The binder covered a largely hydrophobic surface on a PAS fold-4 domain-containing protein from Acidithiobacillus, made up of helices near the N-terminus, several β-strands and the adjoining loops. All structures and effects on binding described here came from prediction, with no laboratory measurement.

Target sequence: MWKYIFTKHTQQQFPLGEQLYALLEVFPDAFFFKDGAGRWQIINEPAKRLFHLEGIPWKGKTDMELAEVHPDFREIHEACIADDEKAWQAKQLIVVEEKMVREDGHQATYETRKLPLFNGNGEALRQIEWVGFTMQRSSCVPNRS

Starting binder sequence: SEARLKRLIAEYETSPDKELSLLAIVEEAGIIILRNAIAASKQETEEERRRVREYRKWIPLFSGAVDLTQERLAELAAELQ

The two are predicted to dock like this:
């Protein structure tokens, strides 16, 4: 709010809220913003590609609900639920390794940061998740079975 | 900072514009996450060093300390190609 009030009134600059959305769309890492019940609220284009969300009505769904409507990704969503719970229990930023399957069938290991947020009453408010590649990866060579 | 994030969350509870207040929370949370990634990086490979350089460029943009223009956005998008 404060920065928006002091932003110059030109059509060449983004308002503060629009700046965030524009930046998230060009950001190379997948970004997820979930509410306190685990419902997906804001994601960027890399996140949509990571979960193959074309044609999937993701907005406002939990990982459990997404596992039902997108069963090819059920195991991935179940792992996210477990890792999100680790973040809630830790009550602080955690780093986890999450395995995903790329479109080409290769596995990749991702380094995900999860930051749980709580209100003044200690109730779950939001969880912010940021997915980047690990610097040292396990490779899966698709030349067997 | 974590102190600023706590203030933003407290302000959110009474905000008449919860959407705008929430965006400020997301911005500060993103900064915290990026700073953690920078601090944790050993910067031993060129990819690790490249990511740290990118994250350092993005933090001021997330905070709004550097205004994002259409020209700057196009430059950032081109750099990711």
């Amino acid at each position: 709010m404060w920065k928006y009030i002091f932003t110059k009134h030109t059509q060449q600059q983004f308002p503060l809220g629009e700046q965030l959305y524009a930046l998230l769309e060009v950001f190379p890492d997948a970004f997820f913003f979930k509410d306190g019940a685990g419902r997906w609220q804001i994601i960027n284009e890399p996140a949509k590609r990571l979960f193959h969300l074309e044609g999937i009505p993701w907005k406002g769904k939990t990982d459990m609900e997404l596992a039902e409507v997108h069963p090819d990704f059920r195991e991935i969503h179940e792992a996210c639920i477990a890792d999100d719970e680790k973040a809630w229990q830790a009550k602080q930023l955690i780093v986890v390794e999450e395995k995903m399957v790329r479109e080409d069938g290769h596995q990749a290991t991702y380094e995900t940061r999860k930051l749980p947020l709580f209100n003044g009453n200690g109730e779950a408010l939001r969880q912010i998740e940021w997915v980047g590649f690990t610097m040292q990866r396990s490779s899966c060579v698709p030349n067997r079975s | 900072s974590e102190a600023r994030l706590k203030r933003l969350i407290a302000e959110y509870e009474t905000s008449p514009d919860k959407e705008l207040s929430l965006l400020a929370i997301v911005e500060e949370a993103g900064i915290i996450i990026l700073r953690n990634a920078i601090a944790a990086s050993k910067q031993e490979t060129e990819e690790e060093r490249r990511r740290v350089r990118e994250y350092r460029k993005w933090i001021p943009l997330f905070s709004g300390a550097v205004d994002l223009t259409q020209e700057r956005l196009a430059e950032l998008a081109a750099e990711l190609q």

The binder had 81 residues in three helices. Helix 1 lay beside target L117 and L125. Helix 2 ran from target L20 and Y21 across the strand residues F31, F33, I128, W130 and R113. Helix 3 covered target L23, V26 and the loop from F27 to D29. Each mutant was built on and compared with the reference, the best design so far, which at first was the starting binder. All substitutions were in the binder.

## Mutant 1: S63Y

Taken on its own, S63Y appeared to strongly disfavor predicted binding. S63, in helix 3, had made no consistent contact with the target, and the tyrosine mutant could not be placed reliably. A large ring may not have fitted where a small serine had been, but the contacts offered no explanation.

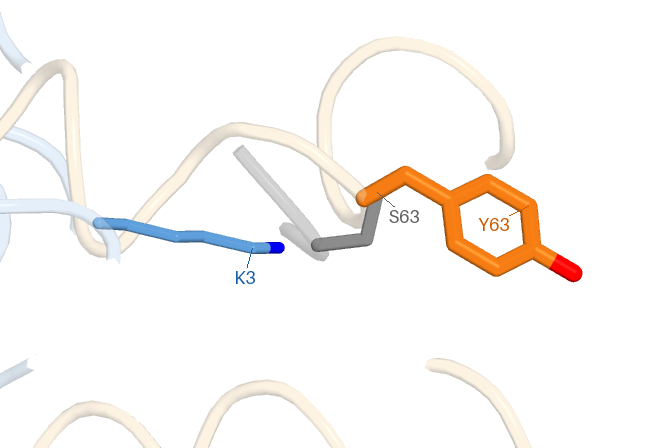
S63Y overlaid on the reference pose near target K3, with the old side chain gray, the new one orange and target residues blue. Only one of the repeated predictions is pictured each time, with dashes for its possible hydrogen bonds; only those that persist from model to model count as bonds in the text.

## Mutant 2: L5T + L22Y

As a result of L5T + L22Y, predicted affinity was lost. In helix 1, L5 had rested against target L117, which the smaller, more polar threonine only grazed. In helix 2, Y22 kept the leucine's contacts with target F33 and R126 and added a hydrogen bond to R126, while binder I32 reached target L115. These additions brought no net benefit, although the cost could not be assigned to either substitution.

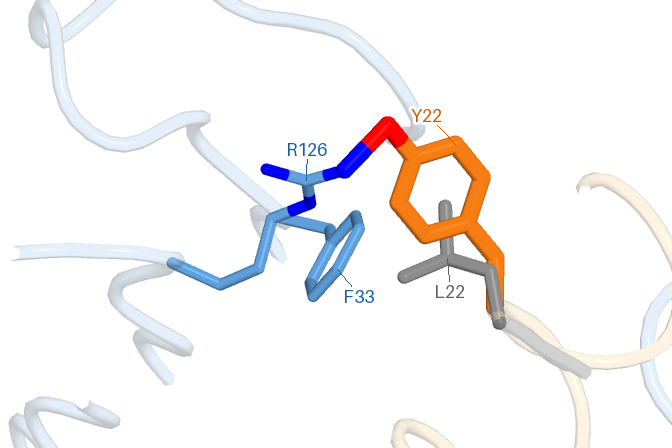
L22Y with target F33 and R126.

## Mutant 3: E48Y + L76V

E48Y + L76V left the design a much weaker binder in the prediction. Neither helix 3 residue had consistently touched the target, and the mutant had no dependable binding mode. Valine suits a helix less well than leucine, and tyrosine removed a surface charge, so the effect may have been on the binder's own structure.

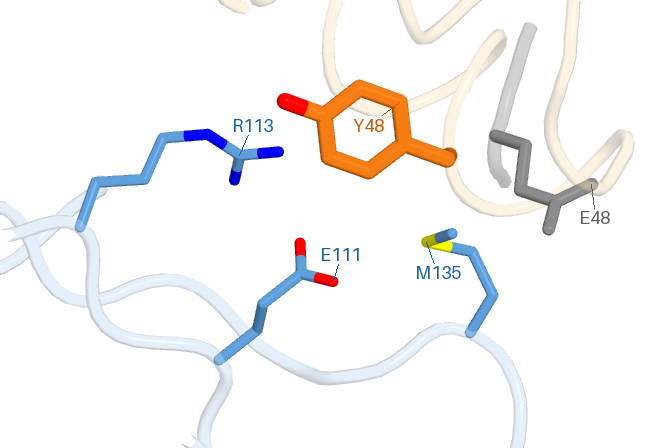
E48Y overlaid on the reference pose, with target E111, R113 and M135.

## Mutant 4: E27N + L61E

Taken together, E27N + L61E appeared to favor predicted binding. In helix 2, E27 had lain against target L20, whereas N27 just brushed target L23. In helix 3, E61 kept the leucine's contact with target L23. The pose shifted, bringing binder V26 onto target L24 and binder R72 onto target L16, while binder L5, Y12 and L22 lost contact with target L117, L125 and R126, respectively.

Removing a charge from beside a leucine may have helped, but the two substitutions were not separated. This mutant became the reference.

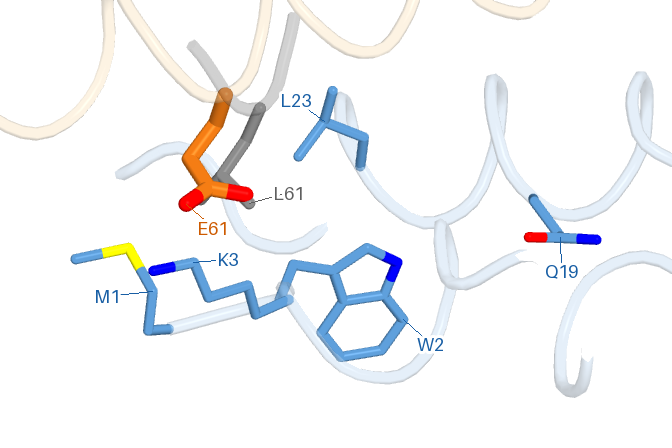
L61E with target M1, W2, K3, Q19 and L23.

## Mutant 5: N36S

As a result of N36S, a great deal of computed affinity was lost. N36, in helix 2, had touched target L93 and hydrogen-bonded to target R113. Serine did neither, probably because it was too short. The pose moved, with binder A29 and I33 leaving target I128 and binder I9 leaving target L117, which suggested that N36 had helped hold the helix in position over the strands.

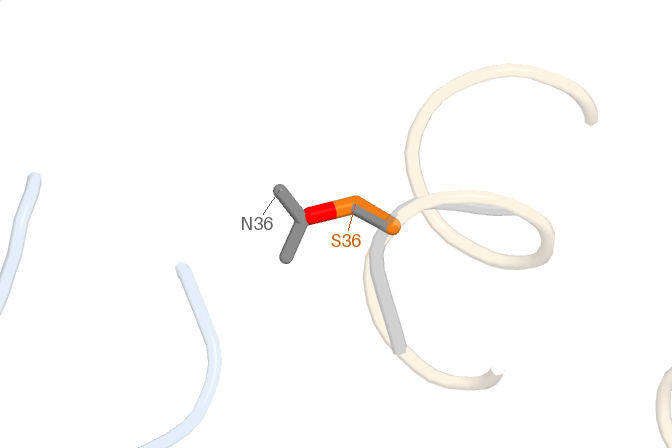
N36S with the previous binder overlaid on the new pose, and no target residue near enough to draw.

## Mutant 6: I25L + E61N

I25L + E61N was predicted to leave a far weaker binder. I25, in helix 2, had only skimmed target L117, and E61 had lain against target L23. The mutant could not be positioned with confidence. Altered branching at position 25 might have disturbed the helical bundle, or the shorter, uncharged asparagine might have suited helix 3 poorly, but the contacts did not settle this.

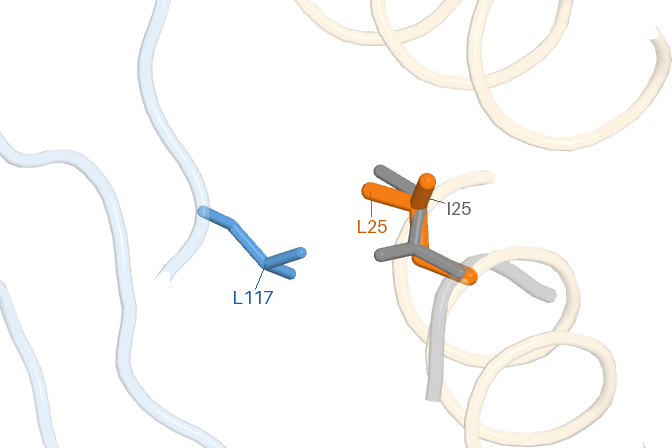
I25L overlaid on the reference pose, with target L117.

## Mutant 7: V26M + A37L

In combination, V26M + A37L appeared to strongly disfavor modelled binding. Both positions faced the target from helix 2, with V26 nestled among target L24, F31 and F33 and A37 against target R113. No reliable complex emerged. Both substitutions added bulk at sites already in contact, so crowding at either or both was a plausible cause.

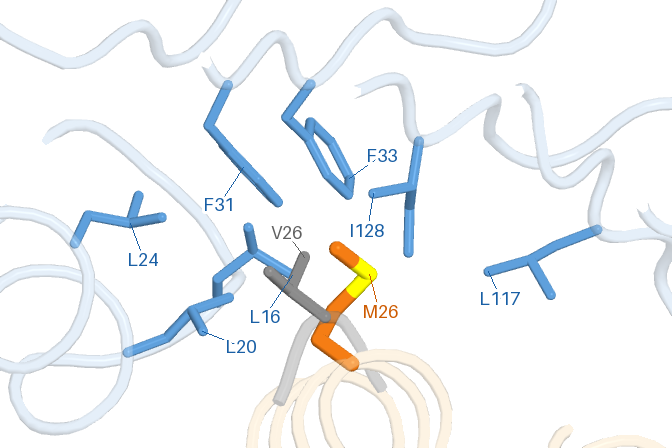
V26M with target L16, L20, L24, F31, F33, L117 and I128.

## Mutant 8: N36D

With N36D, predicted affinity was neither gained nor lost. Aspartate, nearly the same shape as asparagine, kept the contact with target L93 and turned the hydrogen bond to target R113 into a salt bridge. Binder I33 and L34 gained target F133, and binder E61 gained target W2, but binder A29 and I33 lost target I128, and binder L34 lost target W130. Reaching the arginine seemed to matter more than carrying a charge. The reference kept N36.

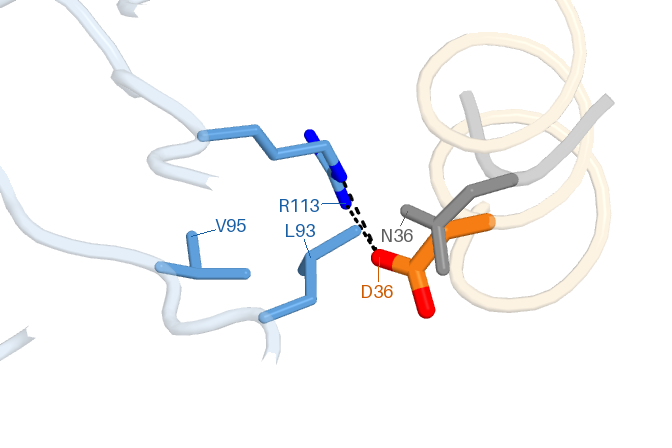
N36D with target L93, V95 and R113.

## Mutant 9: R51W

R51W left the design a much weaker binder by prediction. R51, in helix 3, had formed a salt bridge with target D29 and leaned against target F133. With tryptophan, the placement of the binder became uncertain. The rigid, neutral ring could not replace the charge pairing and may also have been too broad for the space between these loops.

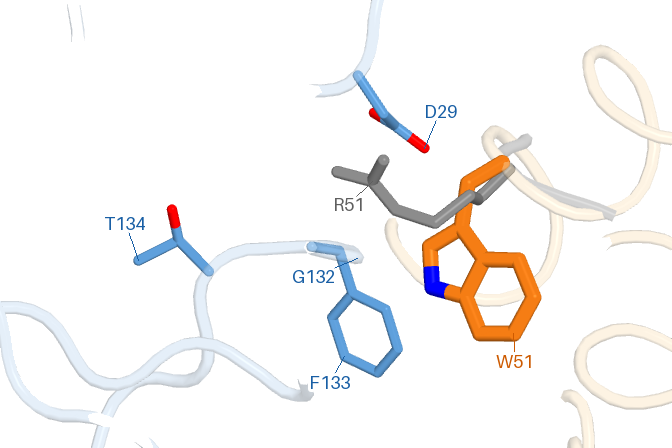
R51W overlaid on the reference pose, with target D29, G132, F133 and T134.

## Mutant 10: W58F

Taken on its own, W58F appeared highly unfavorable for predicted binding. From helix 3, W58 had spanned target L23, V26, F27 and P28, where a target helix runs into a loop. Phenylalanine retained only target V26, and the binder adopted a different pose. Aromatic character alone was apparently not enough, and the wider indole ring was probably needed to cover this patch.

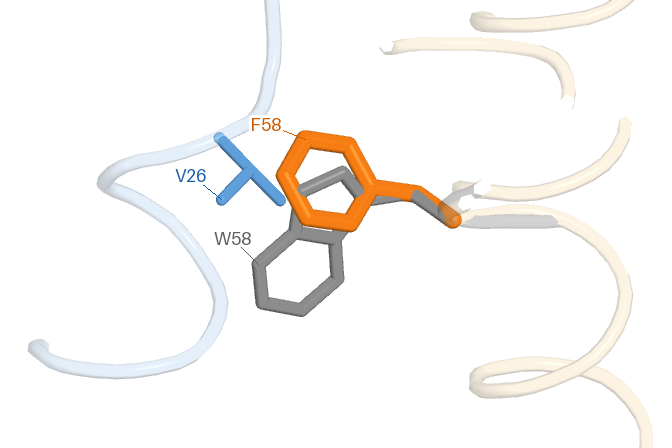
W58F with target V26, showing the previous binder overlaid on the new pose.

## Mutant 11: R72N

As a result of R72N, modelled affinity was lost. R72, in helix 3, had rested on target L16. The binder settled into another pose, in which asparagine made only glancing contact with target F6 and K8. Arginine has a long aliphatic stem that can lie against a leucine, and the short, polar amide probably offered too little nonpolar surface.

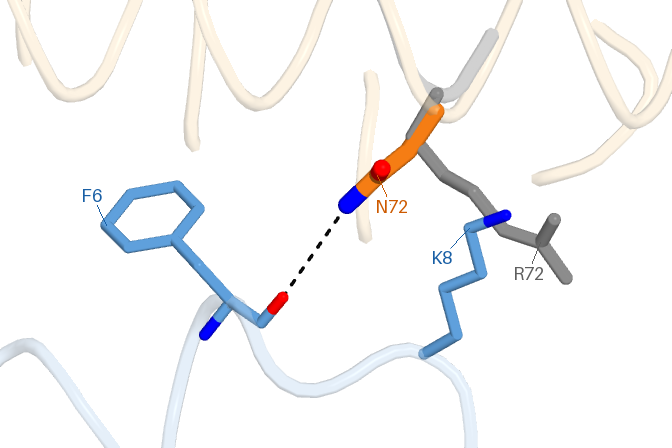
R72N with target F6 and K8, showing the previous binder overlaid on the new pose.

## Mutant 12: N27F

N27F left the design a stronger binder in the prediction. Where N27 had scarcely reached target L23, phenylalanine sat against target L20, L23 and L24. Binder Y55 lost its contact with target F27, and binder F62 lost target L23, yet the balance was favorable. A large nonpolar ring presumably buried this leucine cluster better than either glutamate or asparagine had. This mutant became the reference, carrying E61 forward with it.

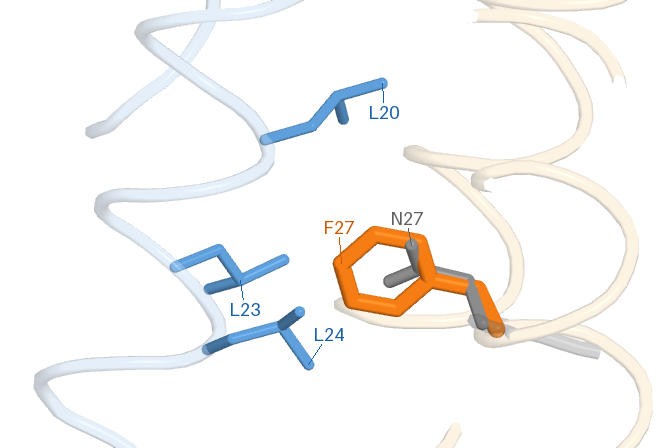
N27F with target L20, L23 and L24.

## Mutant 13: L68I

On its own, L68I appeared to be binding-neutral in the model. L68, in helix 3, had touched target F6 and L16, and isoleucine kept only L16. The site seemed to accept a differently branched hydrophobic residue of the same size, and the F6 contact looked dispensable. The reference kept L68.

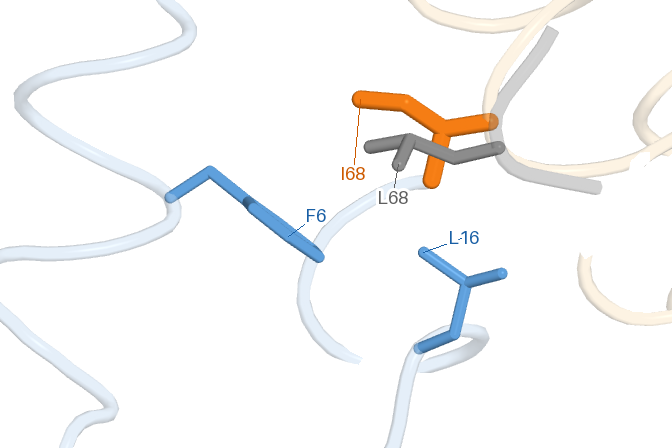
L68I with target F6 and L16.

## Mutant 14: E19G + A65L

After E19G + A65L, computed affinity was essentially unchanged. In helix 2, E19 had lain against target Y21 and hydrogen-bonded to it, and glycine gave up both interactions. In helix 3, A65 had touched target F6, whereas leucine reached target L20 and L23. Binder W58 also lost target V26. A hydrophobic gain may have offset a polar loss, or both may have mattered little. Neither substitution was carried forward.

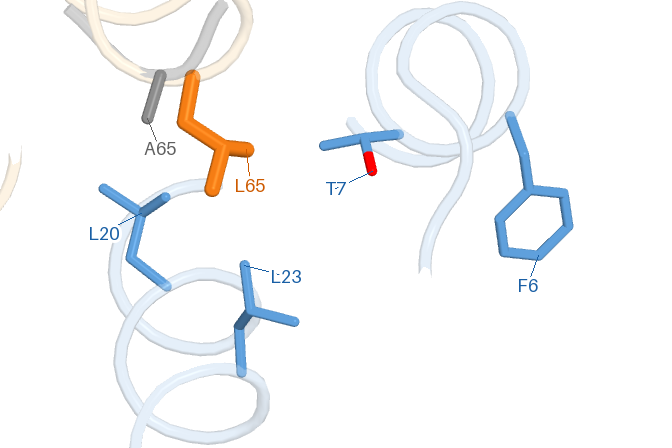
A65L with target F6, T7, L20 and L23.

## Mutant 15: Y55P

Y55P was predicted to leave a far weaker binder. Y55 had rested against target D29 and hydrogen-bonded to it, and the proline mutant had no well-defined place on the target. Proline removed the ring and its hydroxyl, and, lacking a backbone NH, probably also distorted helix 3 one turn from both binder R51 and W58.

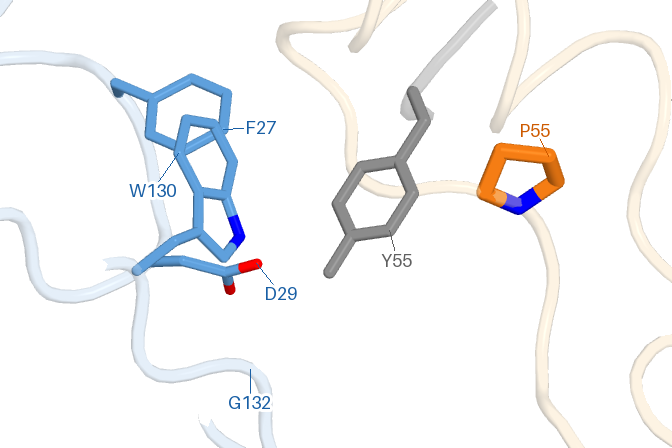
Y55P overlaid on the reference pose, with target F27, D29, W130 and G132.

## Mutant 16: N36Q + R72I

Taken together, N36Q + R72I appeared neutral for predicted binding. Glutamine preserved the asparagine's contact with target L93 and its hydrogen bond to target R113. Isoleucine took over the arginine's contact with target L16, consistent with position 72 supplying nonpolar surface rather than charge. Binder Y55 additionally touched target F133. The reference was unchanged.

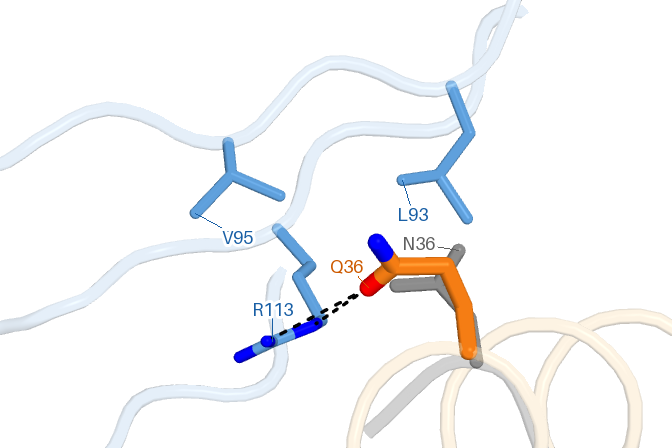
N36Q with target L93, V95 and R113.

## The final design and the target's preferences

The best design was mutant 12, which differed from the start by E27F + L61E. Its interface was modelled with confidence, and it was predicted to bind far better than the starting binder.

Final binder sequence: SEARLKRLIAEYETSPDKELSLLAIVFEAGIIILRNAIAASKQETEEERRRVREYRKWIPEFSGAVDLTQERLAELAAELQ

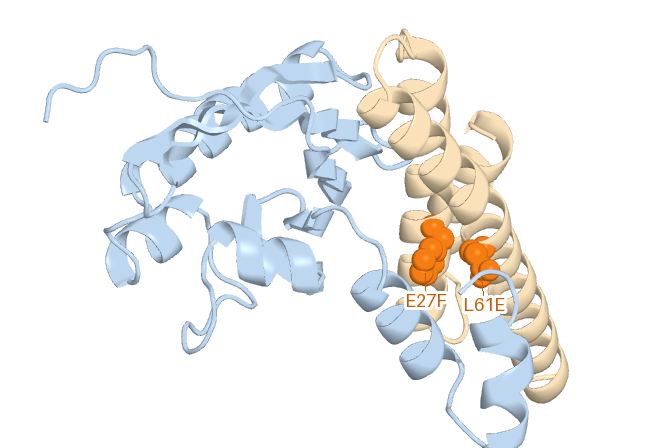
The whole final complex, with the target pale blue, the binder pale orange and side chains that differ from the start as orange spheres.

The predictions favored a hydrophobic center with polar anchors at its edge. At the center, they favored phenylalanine at binder position 27 against target L20, L23 and L24, and tryptophan at position 58 across target L23, V26, F27 and P28. Binder I33, L34 and F62 covered target W130, though none was varied. Target L16 was served by aliphatic surface, from leucine or isoleucine at binder position 68 and arginine or isoleucine at 72.

At the edge, the predictions favored a side chain at binder position 36 able to reach and bond with target R113, such as asparagine, aspartate or glutamine. They also favored keeping binder Y55, which bonded to target D29, and binder R51, which in the final design hydrogen-bonded to the backbone of target F133. Binder E61 ended beside target W2 and K3, but its own contribution was never isolated.

The predictions argued against smaller side chains at binder positions 36 and 58, asparagine at 72, tryptophan at 51, proline at 55, and enlarging 26 and 37 together. Even positions with no consistent target contact were not free to change, as tyrosine at 63 showed.